# Side-chain swaps in an antibody Fv against a Roadblock/LAMTOR2 domain protein

The target, a Roadblock/LAMTOR2 domain-containing protein from Nitrososphaerota: MSNKEDIRKNKEICNKILAINPKIRYVGMINRFGKTVAGVIRKGIRPLFRPEQIRNEFFLTATREFLRKDFNFTLGKIFFTLTVHEKVKIISFTTDIVTFYITTENDVSYDEIVKIVEVVSKLNI

The starting Fv, numbered sequentially along each chain: VH: QVQLVESGGGVVQPGRSLRLSCAASGFTFSDHFMHWVRQAPGKGLEWVAVITRKGHRKSYIESVKGRFTISRDNSKNTLYLQMNSLRVEDTAVYYCALGDENDPMSLPNWGQGTLVTVSS VL: DVVMTQSPLSLAVTLGQPASISCRSTQSLKDPNAKLFFNWFQQRPGQSPRRLIYKLSKRSSGVPDRFSGSESGTDFTLKISRVEAEDVGLYYCMQPSYLTITFGQGTKVEIK

Backbone model:
Amino acid sequence: MSNKEDIRKNKEICNKILAINPKIRYVGMINRFGKTVAGVIRKGIRPLFRPEQIRNEFFLTATREFLRKDFNFTLGKIFFTLTVHEKVKIISFTTDIVTFYITTENDVSYDEIVKIVEVVSKLNI
Amino acid sequence: QVQLVESGGGVVQPGRSLRLSCAASGFTFSDHFMHWVRQAPGKGLEWVAVITRKGHRKSYIESVKGRFTISRDNSKNTLYLQMNSLRVEDTAVYYCALGDENDPMSLPNWGQGTLVTVSS
Amino acid sequence: DVVMTQSPLSLAVTLGQPASISCRSTQSLKDPNAKLFFNWFQQRPGQSPRRLIYKLSKRSSGVPDRFSGSESGTDFTLKISRVEAEDVGLYYCMQPSYLTITFGQGTKVEIK
């Protein structure tokens, strides 16, 4: 697959994920270096982070996923991480070599969070 | 004990095709990215291609895009490289390499290689 | 595009003496996290490549502890604390990117 075809496919995947639940604010795919390979924000949603804050957040997210893999012999595979803030919920998890970074409104239920993860885990990425 | 055994190399004329195979055993093949790496005679290592665990993503070095296709059959524990429109500069030993389970772009295990010679 | 600069390209060492090989990756300069995935490989004469170091400084299984990998400033370094006859061969640094791999040019290690 060409680099251009991957970019188009990744954006299509992000749009599919955004459509799972109307309370999803942003869908990002980040590589293991913490760089965005694709991202879609819901129309009308104002970004919460400045660009430098995004870099720090994605670096922390990618680093955590990388370091946690050292425990897979002991704990098995990590399925997802949920970070709950007063203003947003953040879902992150790794499929192949990308980490999904999905933000939702805070009032999304935990049952809805699990359904989002289940749908995304079945996508052909 | 991990085993990777390449086959399908040989001597071919420019413009022709070859299909390489890599038979894998001693590990769960479908849990790993698989790679092809080549080495021209007297030259260094050059990564050629990768395929993800289920085959949904593939990536190639620029010089082989459109000519080479990496594929896998997880039911047969076999990795393939279809090489079309071969050029003299494709002459190399081709290695099958296993992606580490938790670090899939790191290559802990390699086959012995199969020689592809492209000459008139 | 990722460029790997490996130095020296050839190294002659007396048995029992230390050896040091450096490598610089343009991916690591652009993406500081990329250094966490740095690798070193050995290829003995007539043999397939063998991974020595992965994840910057972790030795692969069966690799003697005389081999170590580290980061120093902007460069990555493979050190052999005491070179043995079996250490003759080619050494490659390697930087993975998103879905690509780039090897250095190689360093030939010989015994004087």

All structures and outcomes here are computed predictions, with no experiment behind them.

## VL p.Lys30Arg

Would VL p.Lys30Arg make the complex more or less stable? About equally stable, by prediction. In CDR-L1, lysine and arginine alike only graze the target's Lys35, so keeping the positive charge at this fringe seems to change little. The starting design remains the incumbent, the best so far.

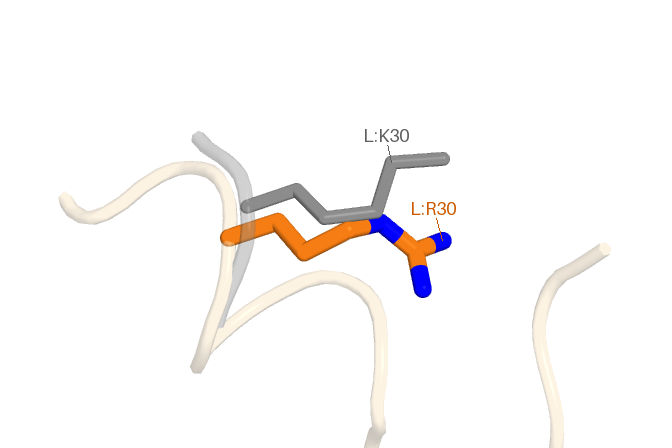
VL p.Lys30Arg, with the old side chain gray and the new one orange; target residues, blue in other close-ups, are too distant to appear. In every panel, a dashed line is a polar contact in that particular model; the description keeps to bonds found in a majority of the models.

## VL p.Lys55Asn

Is VL p.Lys55Asn good or bad news for binding? Good news: predicted binding rises. This CDR-L2 position gives up a salt bridge to the target's helical Asp70 but still rests against Phe66.

Nearby, VH Asn102 trades its hydrogen bond to target Asn72 for a backbone one to Lys69, and VL Asn33 trades the backbone of target Phe33 for Thr63. A shorter, neutral side chain may let the loops settle better, though the contacts give no clear cause. The variant becomes the incumbent.

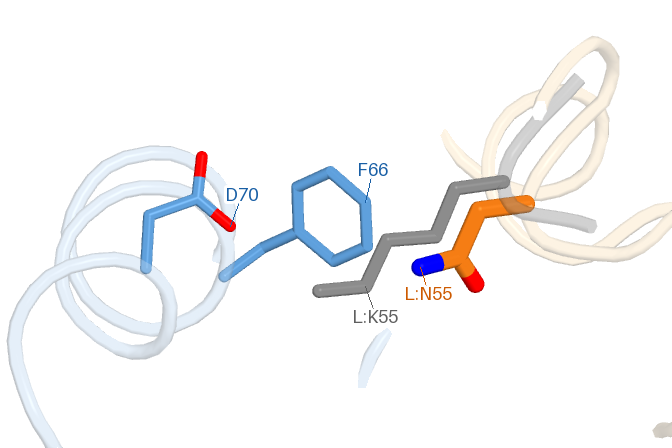
VL p.Lys55Asn beside target Phe66 and Asp70.

## VL p.Tyr98Trp and p.Leu99Tyr

Do VL p.Tyr98Trp and p.Leu99Tyr make a better or a worse binder? A better one, as modelled. In CDR-L3, Trp98 keeps tyrosine's packing on the target's strand residues Val37 and Val98, exchanges Ile97 for Asn31, and hydrogen-bonds to Asp6 instead of Asn10. Tyr99 lies against target Ile97, as leucine did.

Larger rings plausibly cover this hydrophobic patch better, but the variant cannot separate the swaps. Both are carried forward.

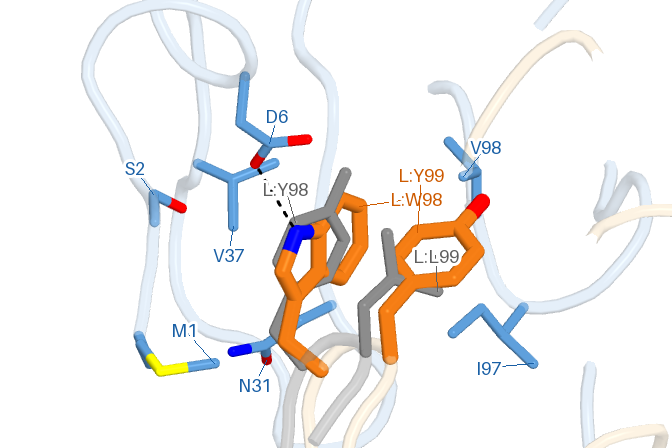
VL p.Tyr98Trp and p.Leu99Tyr near target Asp6, Asn31, Val37, Ile97 and Val98.

## VL p.Phe37Ala and p.Tyr99Leu

Do VL p.Phe37Ala and p.Tyr99Leu do anything to binding? Yes, they are predicted to weaken it. Phe37 in CDR-L1 nestles against the target's Arg32, Phe33 and Phe66, whereas alanine scarcely reaches Arg32. Leu99 keeps the contact with target Ile97, while VH Met105 loses both Arg32 and Ile97.

Removing a ring from an aromatic cluster is the likelier cost, although neither swap is tested alone. The incumbent stays.

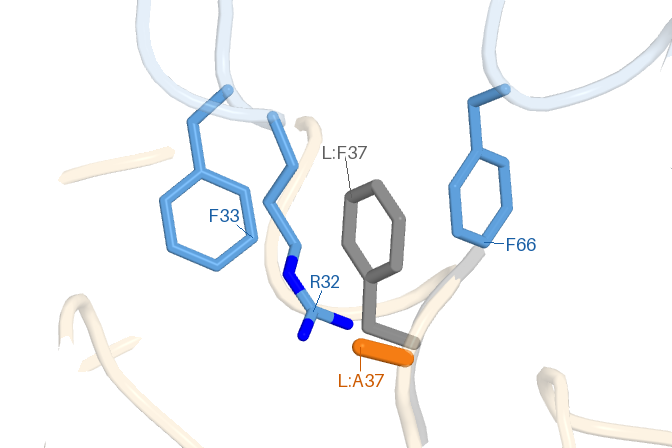
VL p.Phe37Ala with target Arg32, Phe33 and Phe66.

## VH p.Asp103Leu and VL p.Asp31Lys

Does the variant with VH p.Asp103Leu and VL p.Asp31Lys weaken or strengthen the association? It weakens it greatly in the prediction, leaving no reliable placement on the target. In the incumbent, Asp103 in CDR-H3 forms a salt bridge with target Arg32, and Asp31 in CDR-L1 forms one with Lys35 while touching Phe33.

Leucine cannot pair with a charge, and lysine brings a like charge to this basic loop. Either could be responsible, and neither is kept.

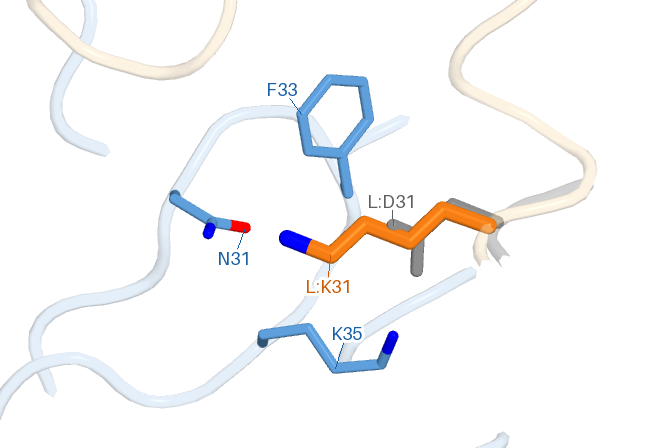
VL p.Asp31Lys laid onto the incumbent's pose, near target Asn31, Phe33 and Lys35.

## VL p.Asp31Trp and p.Pro96Ile

With VL p.Asp31Trp and p.Pro96Ile, would the complex be more or less stable? Less stable, the model suggests. Trp31 lies against target Phe33 and Lys35 but cannot form the salt bridge. In CDR-L3, Pro96 packs against target Arg32, while isoleucine only brushes Arg32 and Phe33.

Farther away, VH Arg57 loses its packing on target Lys9 and its hydrogen bond to the Ile125 backbone. The added bulk may shift the whole Fv, with neither swap singled out. The incumbent stands.

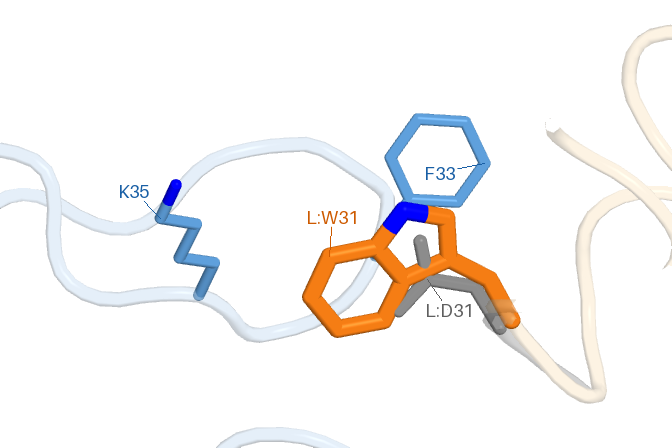
VL p.Asp31Trp against target Phe33 and Lys35.

## VL p.Trp98Tyr

Is VL p.Trp98Tyr good or bad news for binding? Bad news: predicted binding suffers. Tyrosine still packs on target Asn31, Val37 and Val98 and adds Ile97, but the hydrogen bond to Asp6 goes. VH Arg57 also lets go of the target's Ile125 backbone.

This lone reversal shows that tryptophan contributes in its own right, perhaps through its broader ring and its ring NH. Trp98 stays.

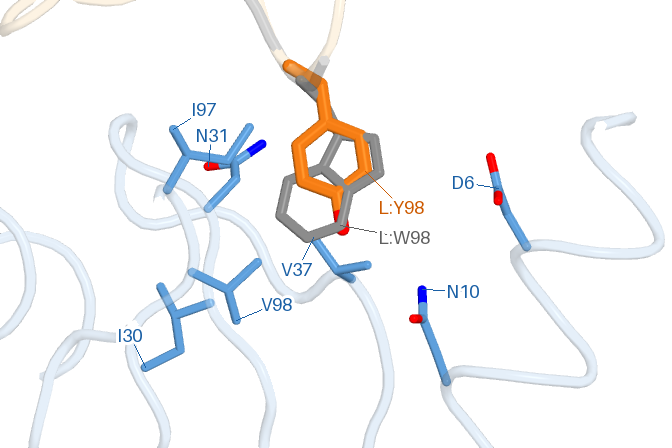
VL p.Trp98Tyr among target residues including Asp6, Asn31, Val37, Ile97 and Val98.

## VL p.Pro96Thr

Does VL p.Pro96Thr make a better or a worse binder? Neither; the prediction stays comparable. Threonine replaces proline's packing on target Arg32 with a hydrogen bond to it. Meanwhile, VH Met105 slips off Arg32 and VL Asn55 off the target's Phe66. Gains and losses appear to cancel, and the incumbent keeps Pro96.

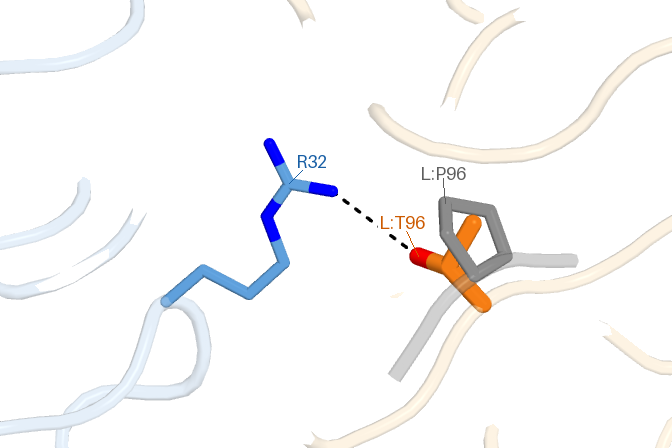
VL p.Pro96Thr next to target Arg32.

## VH p.Met105Leu

Does VH p.Met105Leu do anything to binding? Yes, it strengthens computed binding. Methionine in CDR-H3 touches target Arg32 and Ile97, while leucine keeps only Ile97. VL Asn33 also loses its hydrogen bond to target Thr63.

These contacts do not explain the gain. One possibility is that a compact, less flexible side chain sits more comfortably beside Ile97. This variant is the new incumbent.

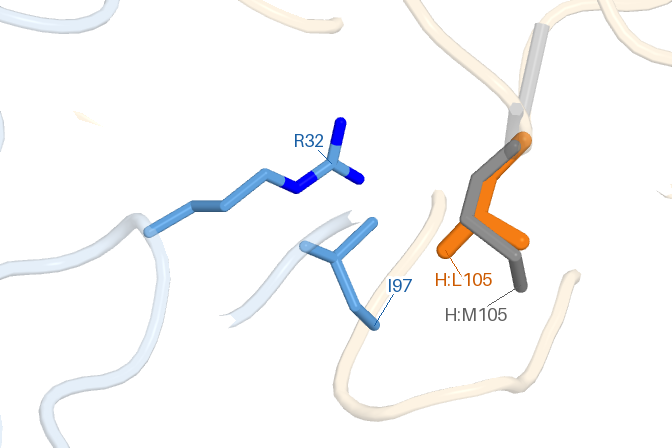
VH p.Met105Leu with target Arg32 and Ile97.

## VL p.Ser97Gly and p.Tyr99Trp

Do VL p.Ser97Gly and p.Tyr99Trp weaken or strengthen the association? Neither, according to the model. Serine and glycine both merely skim the target's Arg32 and Phe33, and Trp99 packs on Ile97 just as tyrosine does.

VL Trp98 loses its hydrogen bond to target Asp6, while VH Leu105 gains packing on Arg32 and VH Arg57 on Ile125. That bond therefore seems dispensable in some settings. The incumbent is unchanged.

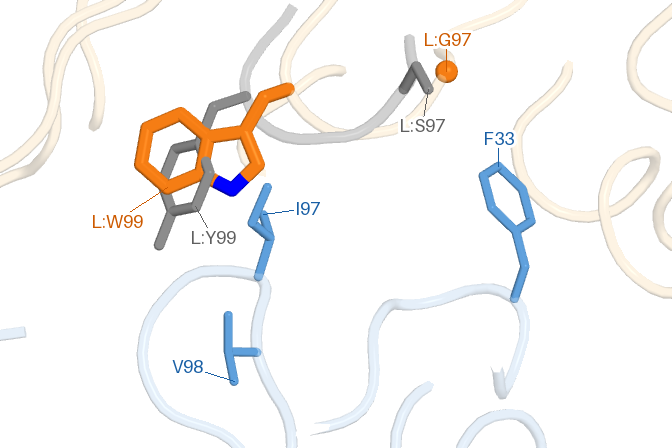
VL p.Tyr99Trp and p.Ser97Gly near target Phe33, Ile97 and Val98.

## VH p.Arg57Ile and VL p.Ala34Gly

Would VH p.Arg57Ile and VL p.Ala34Gly make the complex more or less stable? Far less stable by prediction, with no trustworthy docking. Arg57 in CDR-H2 forms a salt bridge with target Asp6, hydrogen-bonds to Asn10 and the Ile125 backbone, and packs along Lys9 despite their like charges. Ala34 in CDR-L1 touches target Phe33.

Isoleucine can supply none of those polar bonds, and glycine removes a methyl group. The arginine looks the larger loss, but this pair cannot establish that. Both swaps are dropped.

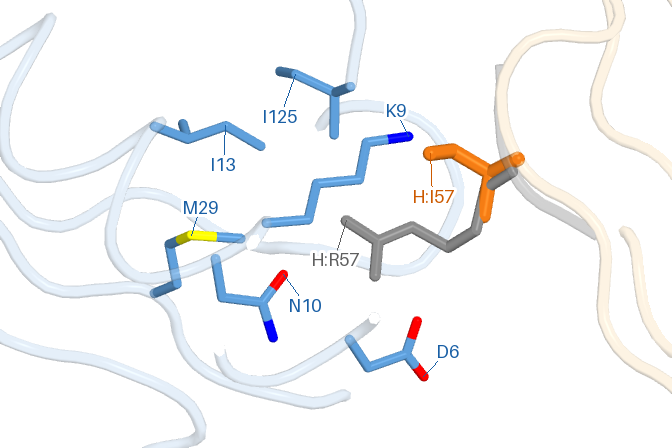
VH p.Arg57Ile laid onto the incumbent's pose, near target Asp6, Lys9, Asn10 and Ile125.

## VL p.Asp31Lys

Is VL p.Asp31Lys alone good or bad news for binding? Neutral news, as predicted. Lysine loses the salt bridge to target Lys35 but keeps touching Phe33. VL Pro32 gains packing on target Phe59, and VH Asp103 on Phe66.

This salt bridge appears expendable. The earlier collapse with VH p.Asp103Leu therefore points toward Asp103, although the incumbent has since gained Leu105. Asp31 is retained.

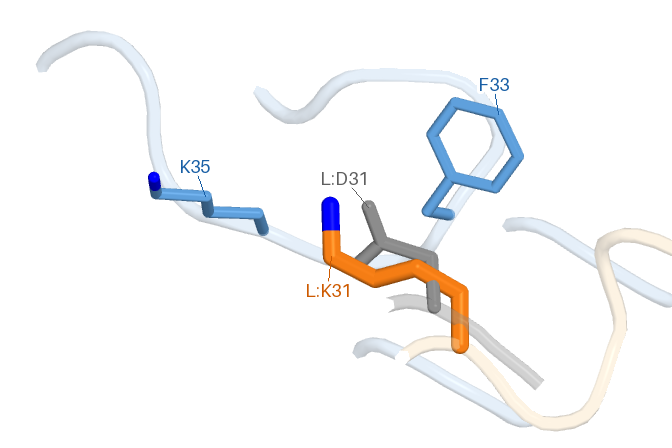
VL p.Asp31Lys beside target Phe33 and Lys35.

## VH p.Arg57Leu

Does VH p.Arg57Leu make a better or a worse binder? A far worse one in the prediction, with no dependable bound arrangement. Leucine has neither the charge to pair with target Asp6 nor side-chain donors for Asn10 and the Ile125 backbone.

Here losing arginine is enough by itself. Together with the isoleucine variant, this suggests that hydrophobic bulk cannot replace its polar network. The incumbent holds.

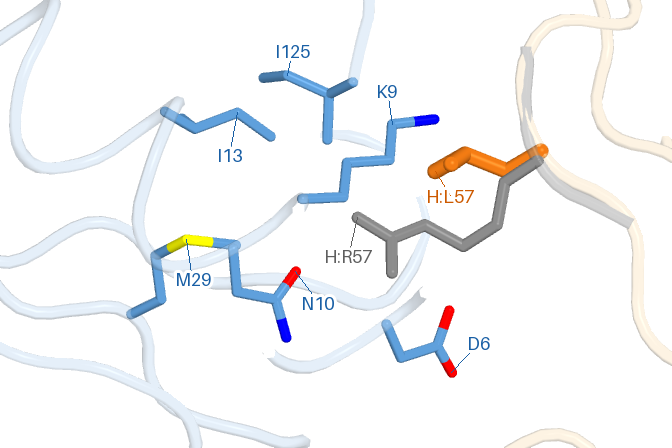
VH p.Arg57Leu laid onto the incumbent's pose, near target Asp6, Lys9, Asn10 and Ile125.

## VH p.Leu105Phe

Does VH p.Leu105Phe do anything to binding? Yes, it weakens modelled binding. Phenylalanine keeps target Ile97 and also reaches Arg32, as methionine did. However, VL Gln27 comes away from target Phe33, and VL Trp98 loses its hydrogen bond to Asp6.

Both alternatives to leucine touch more of the target yet fare worse, suggesting that fit matters more than reach here. Leu105 stays.

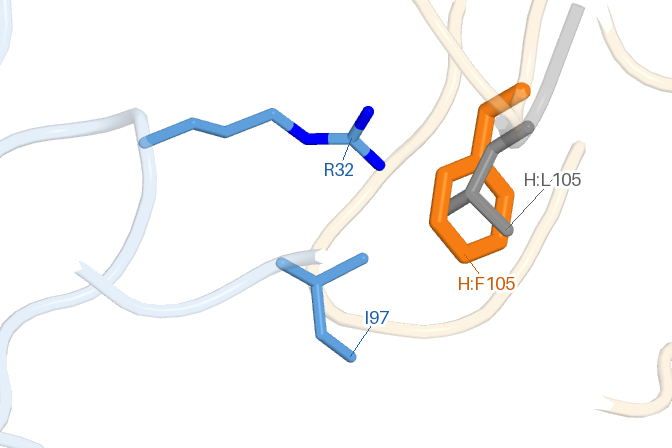
VH p.Leu105Phe with target Arg32 and Ile97.

## VH p.Asp103Gly and VL p.Tyr99Lys

Do VH p.Asp103Gly and VL p.Tyr99Lys weaken or strengthen the association? They weaken the predicted association severely, and no credible complex emerges. Glycine removes the salt bridge to target Arg32 and may loosen CDR-H3. Lysine puts a charge where tyrosine covers the target's hydrophobic Ile97.

Both variants lacking Asp103 collapse, which suggests it is an anchor, though each carries a second swap. The incumbent is kept.

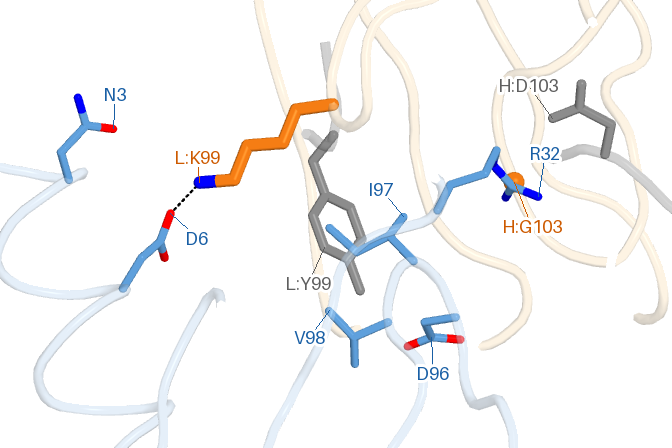
VL p.Tyr99Lys and VH p.Asp103Gly near target Arg32, Asp96, Ile97 and Val98.

## The final design and what the target wants

The best design overall carries VH p.Met105Leu with VL p.Lys55Asn, p.Tyr98Trp and p.Leu99Tyr. Its predicted binding is far better than the starting design's, and its interface is modelled with confidence.

The final sequence: VH: QVQLVESGGGVVQPGRSLRLSCAASGFTFSDHFMHWVRQAPGKGLEWVAVITRKGHRKSYIESVKGRFTISRDNSKNTLYLQMNSLRVEDTAVYYCALGDENDPLSLPNWGQGTLVTVSS VL: DVVMTQSPLSLAVTLGQPASISCRSTQSLKDPNAKLFFNWFQQRPGQSPRRLIYNLSKRSSGVPDRFSGSESGTDFTLKISRVEAEDVGLYYCMQPSWYTITFGQGTKVEIK

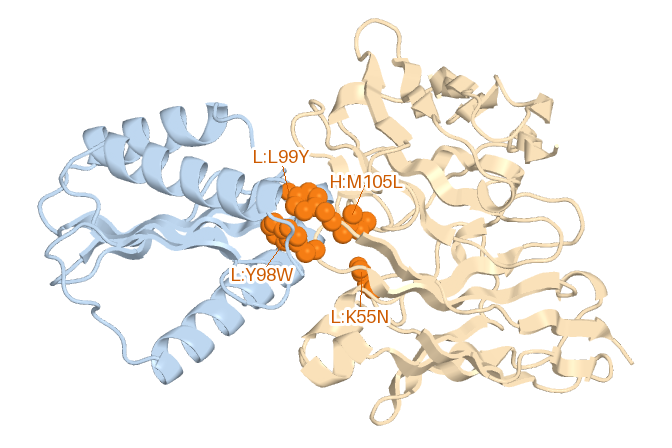
The final complex, with the target pale blue, the binder pale orange and side chains that differ from the start as orange spheres.

The predictions favor arginine at VH 57 for the target's Asp6, Asn10 and Ile125 backbone and, less directly, an acid at VH 103 for Arg32. Salt bridges from VH Arg53 to target Asp96 and from VL Lys58 to Asp70 appear in both the starting and final designs but are untested.

On the target's Val37, Ile97 and Val98 patch, they favor tryptophan at VL 98, leucine at VH 105 and a hydrophobic or aromatic side chain at VL 99. Target Phe33 and Phe66 appear to want a ring at VL 37, with neutral asparagine preferred over lysine at VL 55. VL 30, 31 and 96 each tolerate the single swap tried there.

The predictions argue against aliphatic replacements for VH Arg57 and an aromatic ring at VH 105. Paired swaps also caution against removing VH Asp103, shrinking VL Phe37, charging VL 99, or enlarging VL 31 and 96 together.